Scientist: The binder covers a sheet and neighbouring loops of UPF0125 protein AM305_10801 from Actinobacillus, reaching to an arginine-rich helix.

The target sequence is MSEKIIVEVAYAYPNRFFLKKIELDESTSIQNVILKSGILEKYTEIDLRENKIGIFSRPAKLTDMVEHGDRIEIYRPLLADPKEIRRKRAAEQAAKEK

The starting 64-residue minibinder is SKELEEYLADLKNILRKELRGLPLEQARVIANGYVVNYFLEDGEDAEVRRRMEDVFKDVIRELQ

Predicted structure:
């Protein structure tokens, strides 16, 4: 294959941002692209068994094959889970009514 | 639904805090994490995706 496949690897948190383009000779797994990016050496807190992965906000699996133009997004655990915040607010409101 | 409306209101408040002062590209990736987390728990849904995108756009407009 004479054409390069270009994909991106992204990782963002309010105080961190990684975005890198990766050139590939052929399609490969999301896991392999992440390994080639060097991101795991830079951010040792990333654990591919726990961090959620997506392609442009669509859930993805490490075994999925990439296509030209894909952006692989590694998401940190949420700083705040809206469902948890709602439970906390309901508890606070109940306490105030007392 | 009532649950979705309440989730979106909470999400909007969270994003106002988390996205303040960030470049748009970084903010987009952060916001996408909430979208994926929702879909992994509740399944993908085009209406929810559109609603969450609207929240993101509203927050970005407010923060400019």
């Amino acid at each position: 294959m004479s054409e390069k496949i270009i994909v991106e690897v992204a990782y963002a948190y309010p105080n961190r941002f990684f975005l890198k383009k990766i050139e590939l000779d052929e399609s490969t797994s999301i896991q392999n692209v992440i390994l080639k990016s060097g991101i795991l050496e830079k951010y040792t807190e990333i654990d591919l068994r726990e961090n959620k992965i997506g392609i442009f906000s669509r859930p993805a699996k490490l075994t999925d094959m990439v296509e030209h133009g894909d952006r692989i997004e590694i998401y940190r655990p949420l700083l705040a889970d809206p469902k948890e915040i709602r439970r906390k607010r309901a508890a606070e409101q109940a306490a105030k009514e007392k | 639904s009532k649950e979705l409306e309440e989730y979106l209101a909470d999400l909007k408040n969270i994003l106002r805090k988390e996205l303040r002062g960030l470049p748009l590209e970084q903010a987009r990736v952060i916001a996408n994490g909430y979208v994926v987390n929702y879909f992994l728990e509740d399944g993908e849904d085009a209406e929810v995706r559109r609603r969450m995108e609207d929240v993101f756009k509203d927050v970005i407009r407010e923060l400019q």

How does it sit?

Colleague: Its second helix lies across the sheet and loops, while its first meets the target's helix. All structures and effects here are computed, by comparing predicted interfaces, rather than measured.

Scientist: What happens with Q26Y, V29K and D42Y?

Colleague: That variant underperforms badly in silico. Binder Q26 hydrogen-bonds to the backbone of target Y13 and P14, V29 rests against target A10 and A12, and D42 pairs with target K83. With all three replaced, no reliable binding arrangement emerges, and the blame cannot be divided.

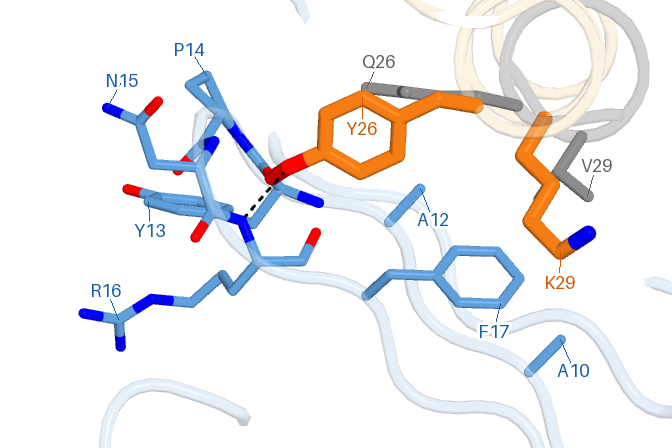
Q26Y and V29K near target A10, A12, Y13 and P14, with old side chains gray, new ones orange and target residues blue. The close-ups each come from a single predicted structure, whose polar contacts are dashed; the discussion ignores those that don't recur across predictions.

Scientist: And I14L with N32K?

Colleague: It is a poorer predicted binder than the start. Binder L14 keeps target A80 but loses P82. On the second helix, K32 turns a hydrogen bond with target E73 into a salt bridge but leaves S57. The charge pair may not repay the lost packing.

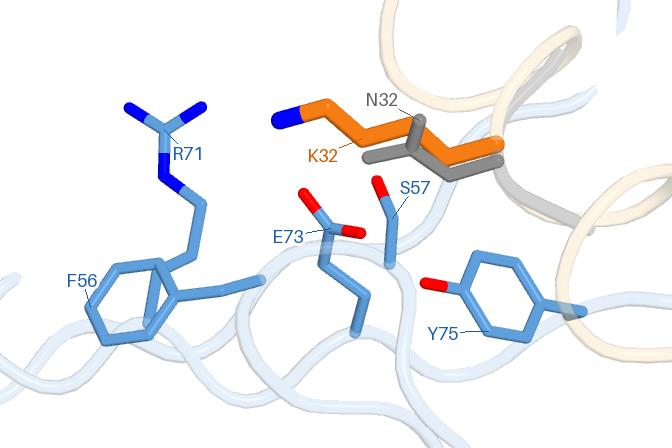
N32K beside target S57, E73 and Y75.

Scientist: What about V29F and E41Y?

Colleague: They are predicted to be deleterious together. Binder F29 spreads across the sheet to target F17, I74 and Y75, while Y41 trades a salt bridge with target K83 for hydrogen bonds to E84 and R87. However, binder Q26 loses target P14 and F17, so the extra bulk may displace existing contacts.

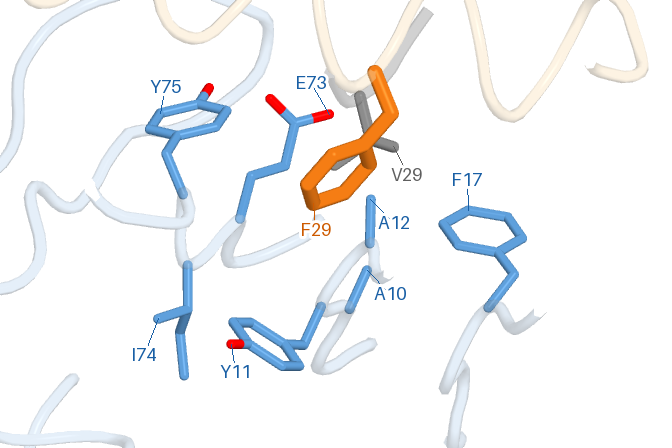
V29F among target A10, A12, F17 and Y75.

Scientist: How do N32R and E44I fare?

Colleague: That variant is inferior by the score. Binder R32 pairs with target E73 but approaches the like-charged R71, which could offset the gain. In the loop after the second helix, I44 gives up glutamate's contact with target P59.

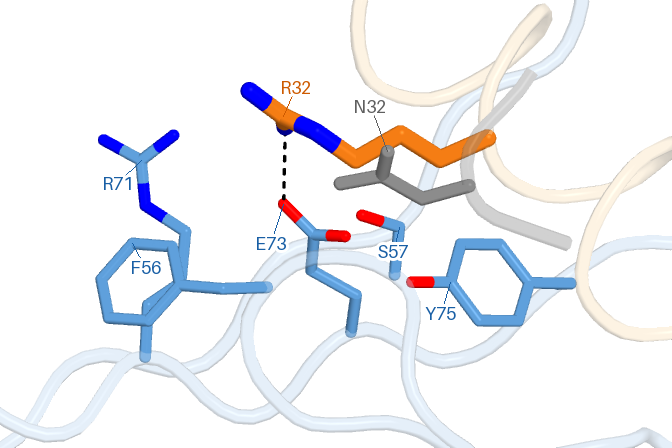
N32R near target F56, R71, E73 and Y75.

Scientist: And L22N with E44K?

Colleague: Expect a weaker binder than the start. Both loop residues lose their partners, target P14 for binder L22 and P59 for E44. Asparagine probably covers a proline ring less well, and lysine seems ill suited near target R58.

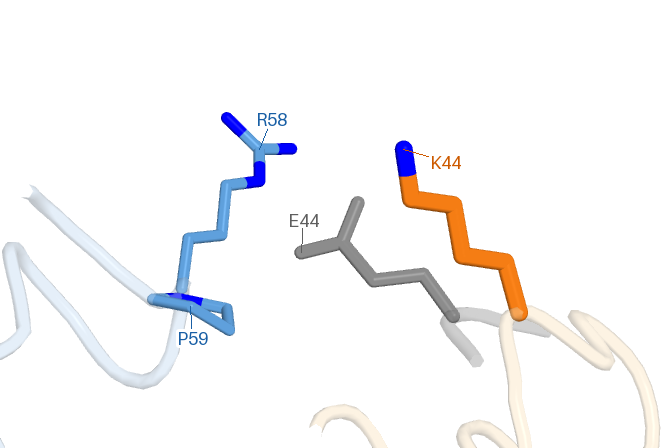
E44K near target R58 and P59.

Scientist: What do R28Q and D42N do?

Colleague: This variant outperforms the start in silico and becomes the running best. Binder position 28 only grazes target R71 before and after, and N42 loses the salt bridge to target K83. Removing a positive charge near R71 may help, but the contacts do not explain the gain.

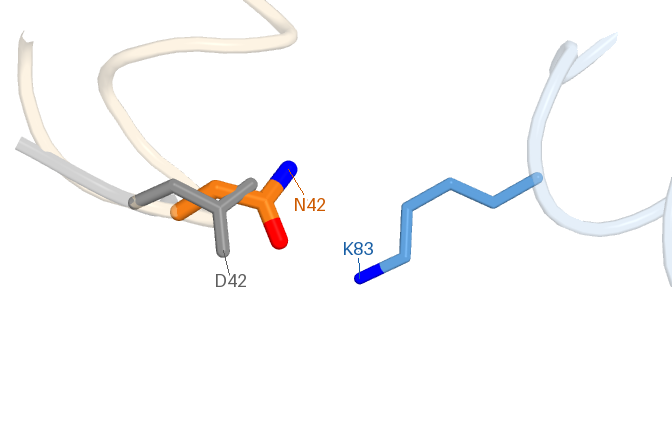
D42N beside target K83.

Scientist: On that background, what about D10A and E44Y?

Colleague: It underperforms the running best in silico. On the first helix, binder D10 touches target I85 and forms a salt bridge with R89, whereas alanine reaches only P82. Binder Y44 finds no lasting partner. Losing either acid could be costly on this basic surface.

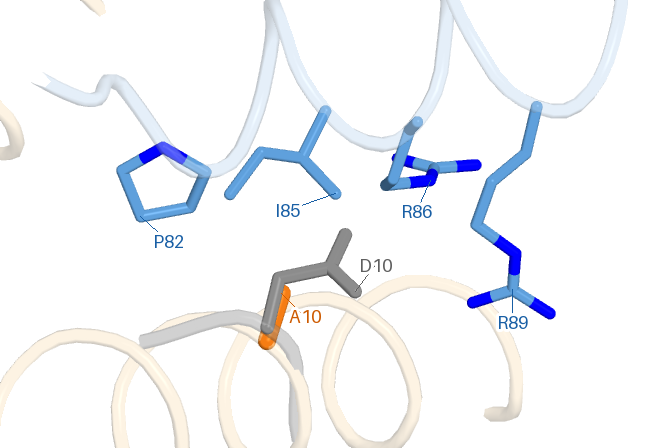
D10A near target P82, I85 and R89.

Scientist: And E25D with Y34Q?

Colleague: The pair is predicted to be deleterious. Binder D25 still meets target F17. The larger change is at binder Y34, whose ring lies against target L78 and P82 while it hydrogen-bonds to R76. Glutamine merely brushes R76 and A80, making it the likelier cause.

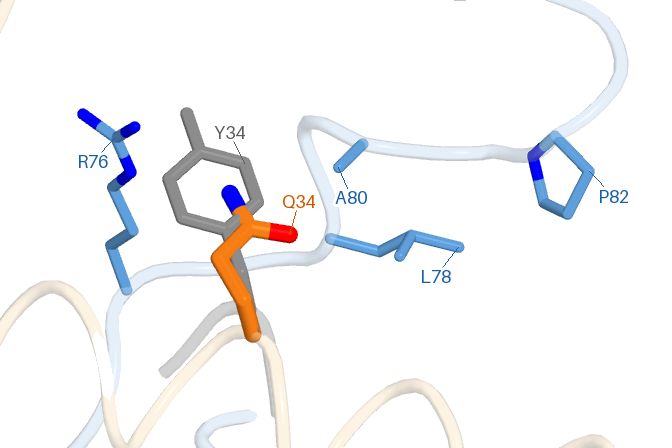
Y34Q among target R76, L78, A80 and P82.

Scientist: Suppose E25D comes with N32Y instead?

Colleague: That is a better predicted binder, and the new running best. Binder D25 again keeps target F17. Y32 gives up the hydrogen bond to target E73 and lies against F56, S57 and Y75, while binder Q28 gains a hydrogen bond to target R71. An uncharged ring seems to suit this aromatic patch better than lysine or arginine, though N32Y is not isolated.

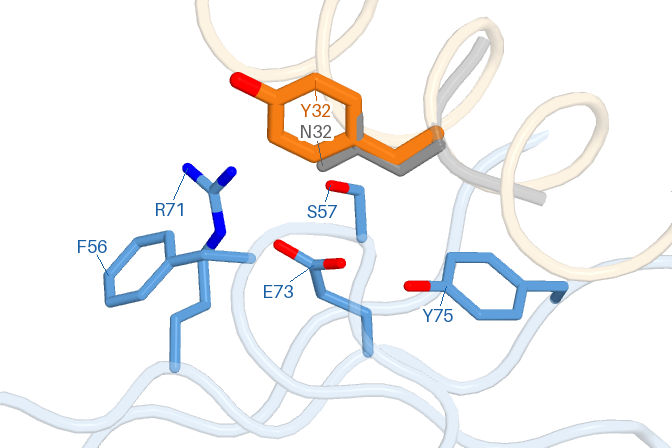
N32Y beside target F56, S57 and Y75.

Scientist: What about K12R and N37Q?

Colleague: They are predicted to be neutral, so the running best stays. Binder position 12 remains off the interface, and Q37 touches target L78 as asparagine does. Both substitutions preserve the side chain's chemistry.

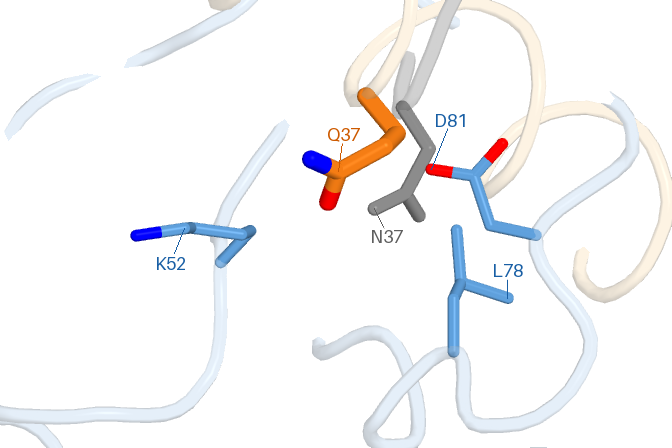
N37Q near target K52, L78 and D81.

Scientist: And N37Q with A31F and E44D?

Colleague: This variant is superior by the score, and all three are carried forward. Binder F31 makes no stable target contact, and Q37 keeps target L78. The shorter D44 exchanges contact with target P59 for a salt bridge to R58. That is a plausible source of the gain, although F31 could act indirectly.

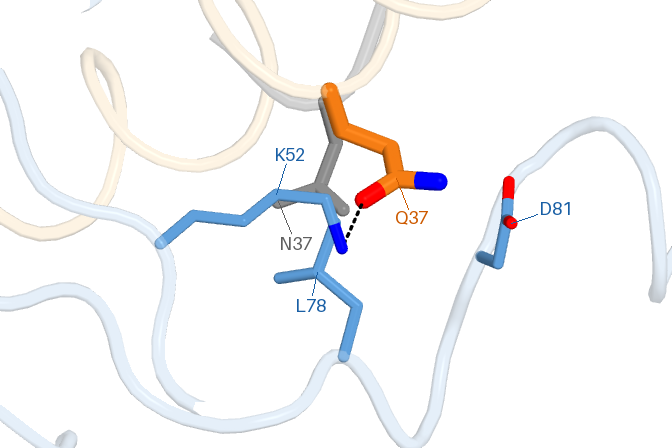
N37Q, from the three-substitution variant, near target K52, L78 and D81.

Scientist: How about E3K and Y34K?

Colleague: It is expected to be a far weaker binder than the running best, and no credible complex is predicted. Binder E3 only skims target R86, but Y34 engages target R76, L78 and P82. Lysines would remove that ring and put positive charge near both arginines.

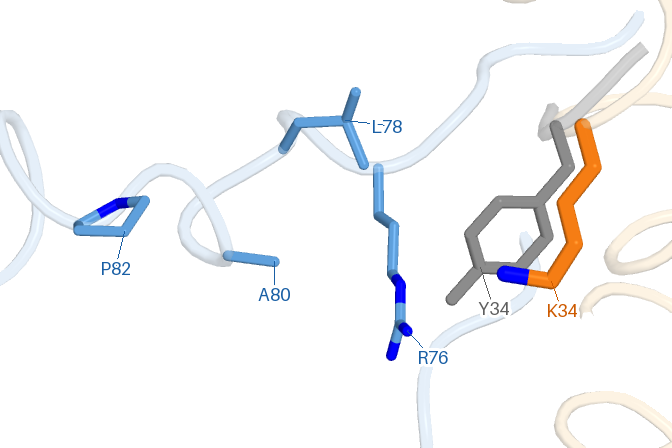
Y34K near target R76, L78 and P82.

Scientist: What of E18D, Y34T and E41W?

Colleague: Together they are predicted to be strongly deleterious. Binder E18 touches target P14 and forms a salt bridge with R76, while aspartate, probably too short, does neither. Binder T34 hardly reaches target L78. W41 gains target A80, D81 and P82, evidently without compensating.

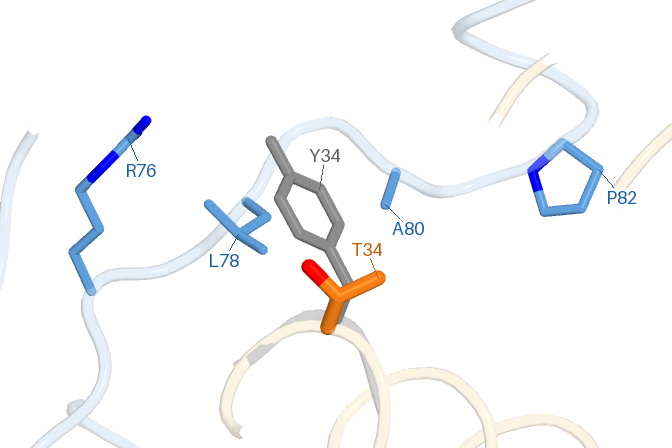
Y34T near target R76, L78 and P82.

Scientist: And E18R with V36P?

Colleague: That is a much poorer predicted binder, with no dependable placement on the target. Binder R18 reverses the charge facing target R76. Proline replaces binder V36, which nestles against target S57, P59 and Y75, and may distort the second helix. Either could be enough.

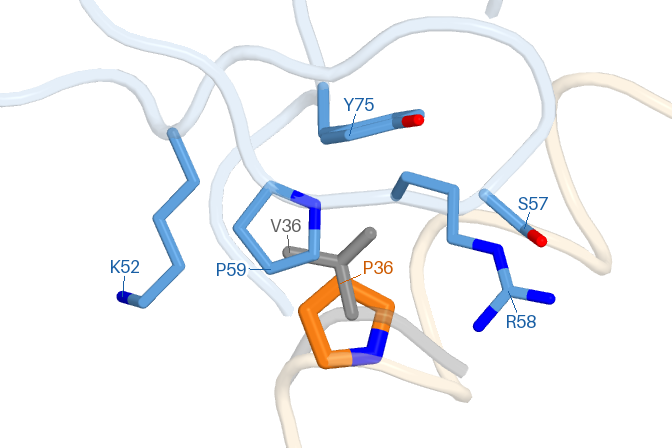
V36P laid onto the earlier design's pose, near target S57, P59 and Y75.

Scientist: What do A9R and V48I do?

Colleague: The variant is about level by the score, so neither is kept. These binder positions, on the first and third helices, have no persistent target contact before or after, which fits the result.

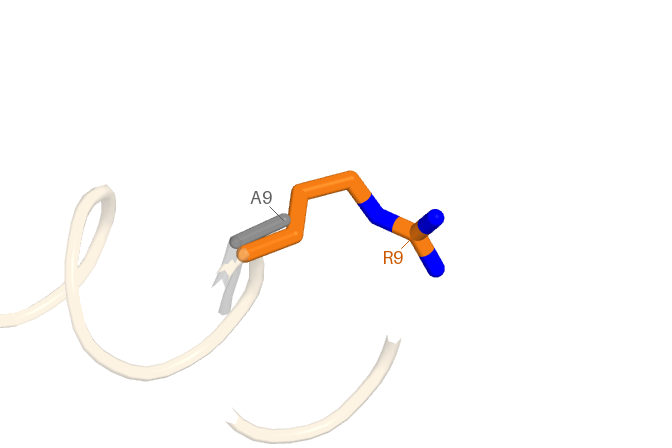
A9R, with no target residue close enough to be drawn.

Scientist: And Y7I, L11V and Y34L?

Colleague: It is inferior to the running best by the score. Binder I7 loses tyrosine's contact with target P82, position 11 stays off the interface, and L34 loses target R76, L78 and P82. Hydrophobicity alone seems insufficient where the tyrosines sit.

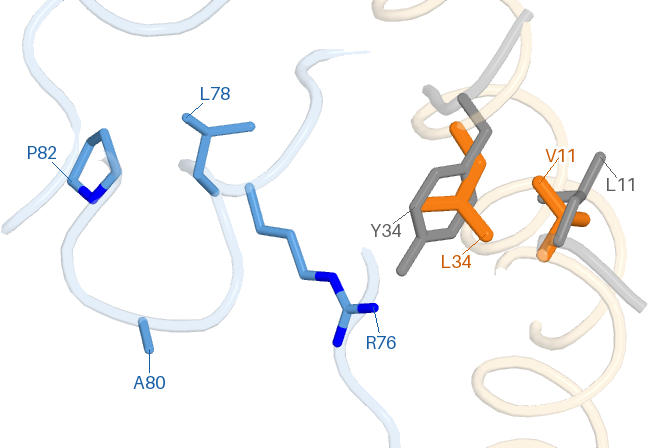
Y34L and L11V, with target R76, L78, A80 and P82.

Scientist: Which design is best overall?

Colleague: The one carrying E25D, R28Q, A31F, N32Y, N37Q, D42N and E44D. It far outperforms the start in silico, with a confidently predicted interface.

Its sequence is SKELEEYLADLKNILRKELRGLPLDQAQVIFYGYVVQYFLENGDDAEVRRRMEDVFKDVIRELQ

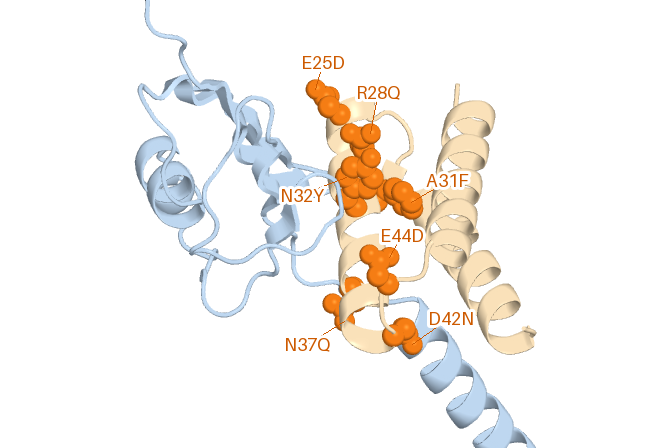
The final complex, with the target pale blue, the binder pale orange and side chains that differ from the start as orange spheres.

Scientist: So what does this target want from a binder?

Colleague: The predictions favor a second helix with compact hydrophobic side chains at binder V29, I30 and V36, against target A10, A12, P14 and Y75. They favor binder Q26 bonding to the backbone of target Y13 and P14, and a neutral Q28 by target R71. Tyrosine suits binder position 32, beside target F56 and Y75, and position 34, between target R76, L78 and P82. Binder Y7 and I14 also cover that proline. Around the edge, they favor acids of suitable reach: binder D10, E18 and D44 for target R89, R76 and R58.

They disfavor variants that replace binder Y34, put positive charge at 18, 32 or 44, add bulk at 29 or 41, or place proline in the second helix. Because the substitutions come in groups, each single-position preference remains an inference.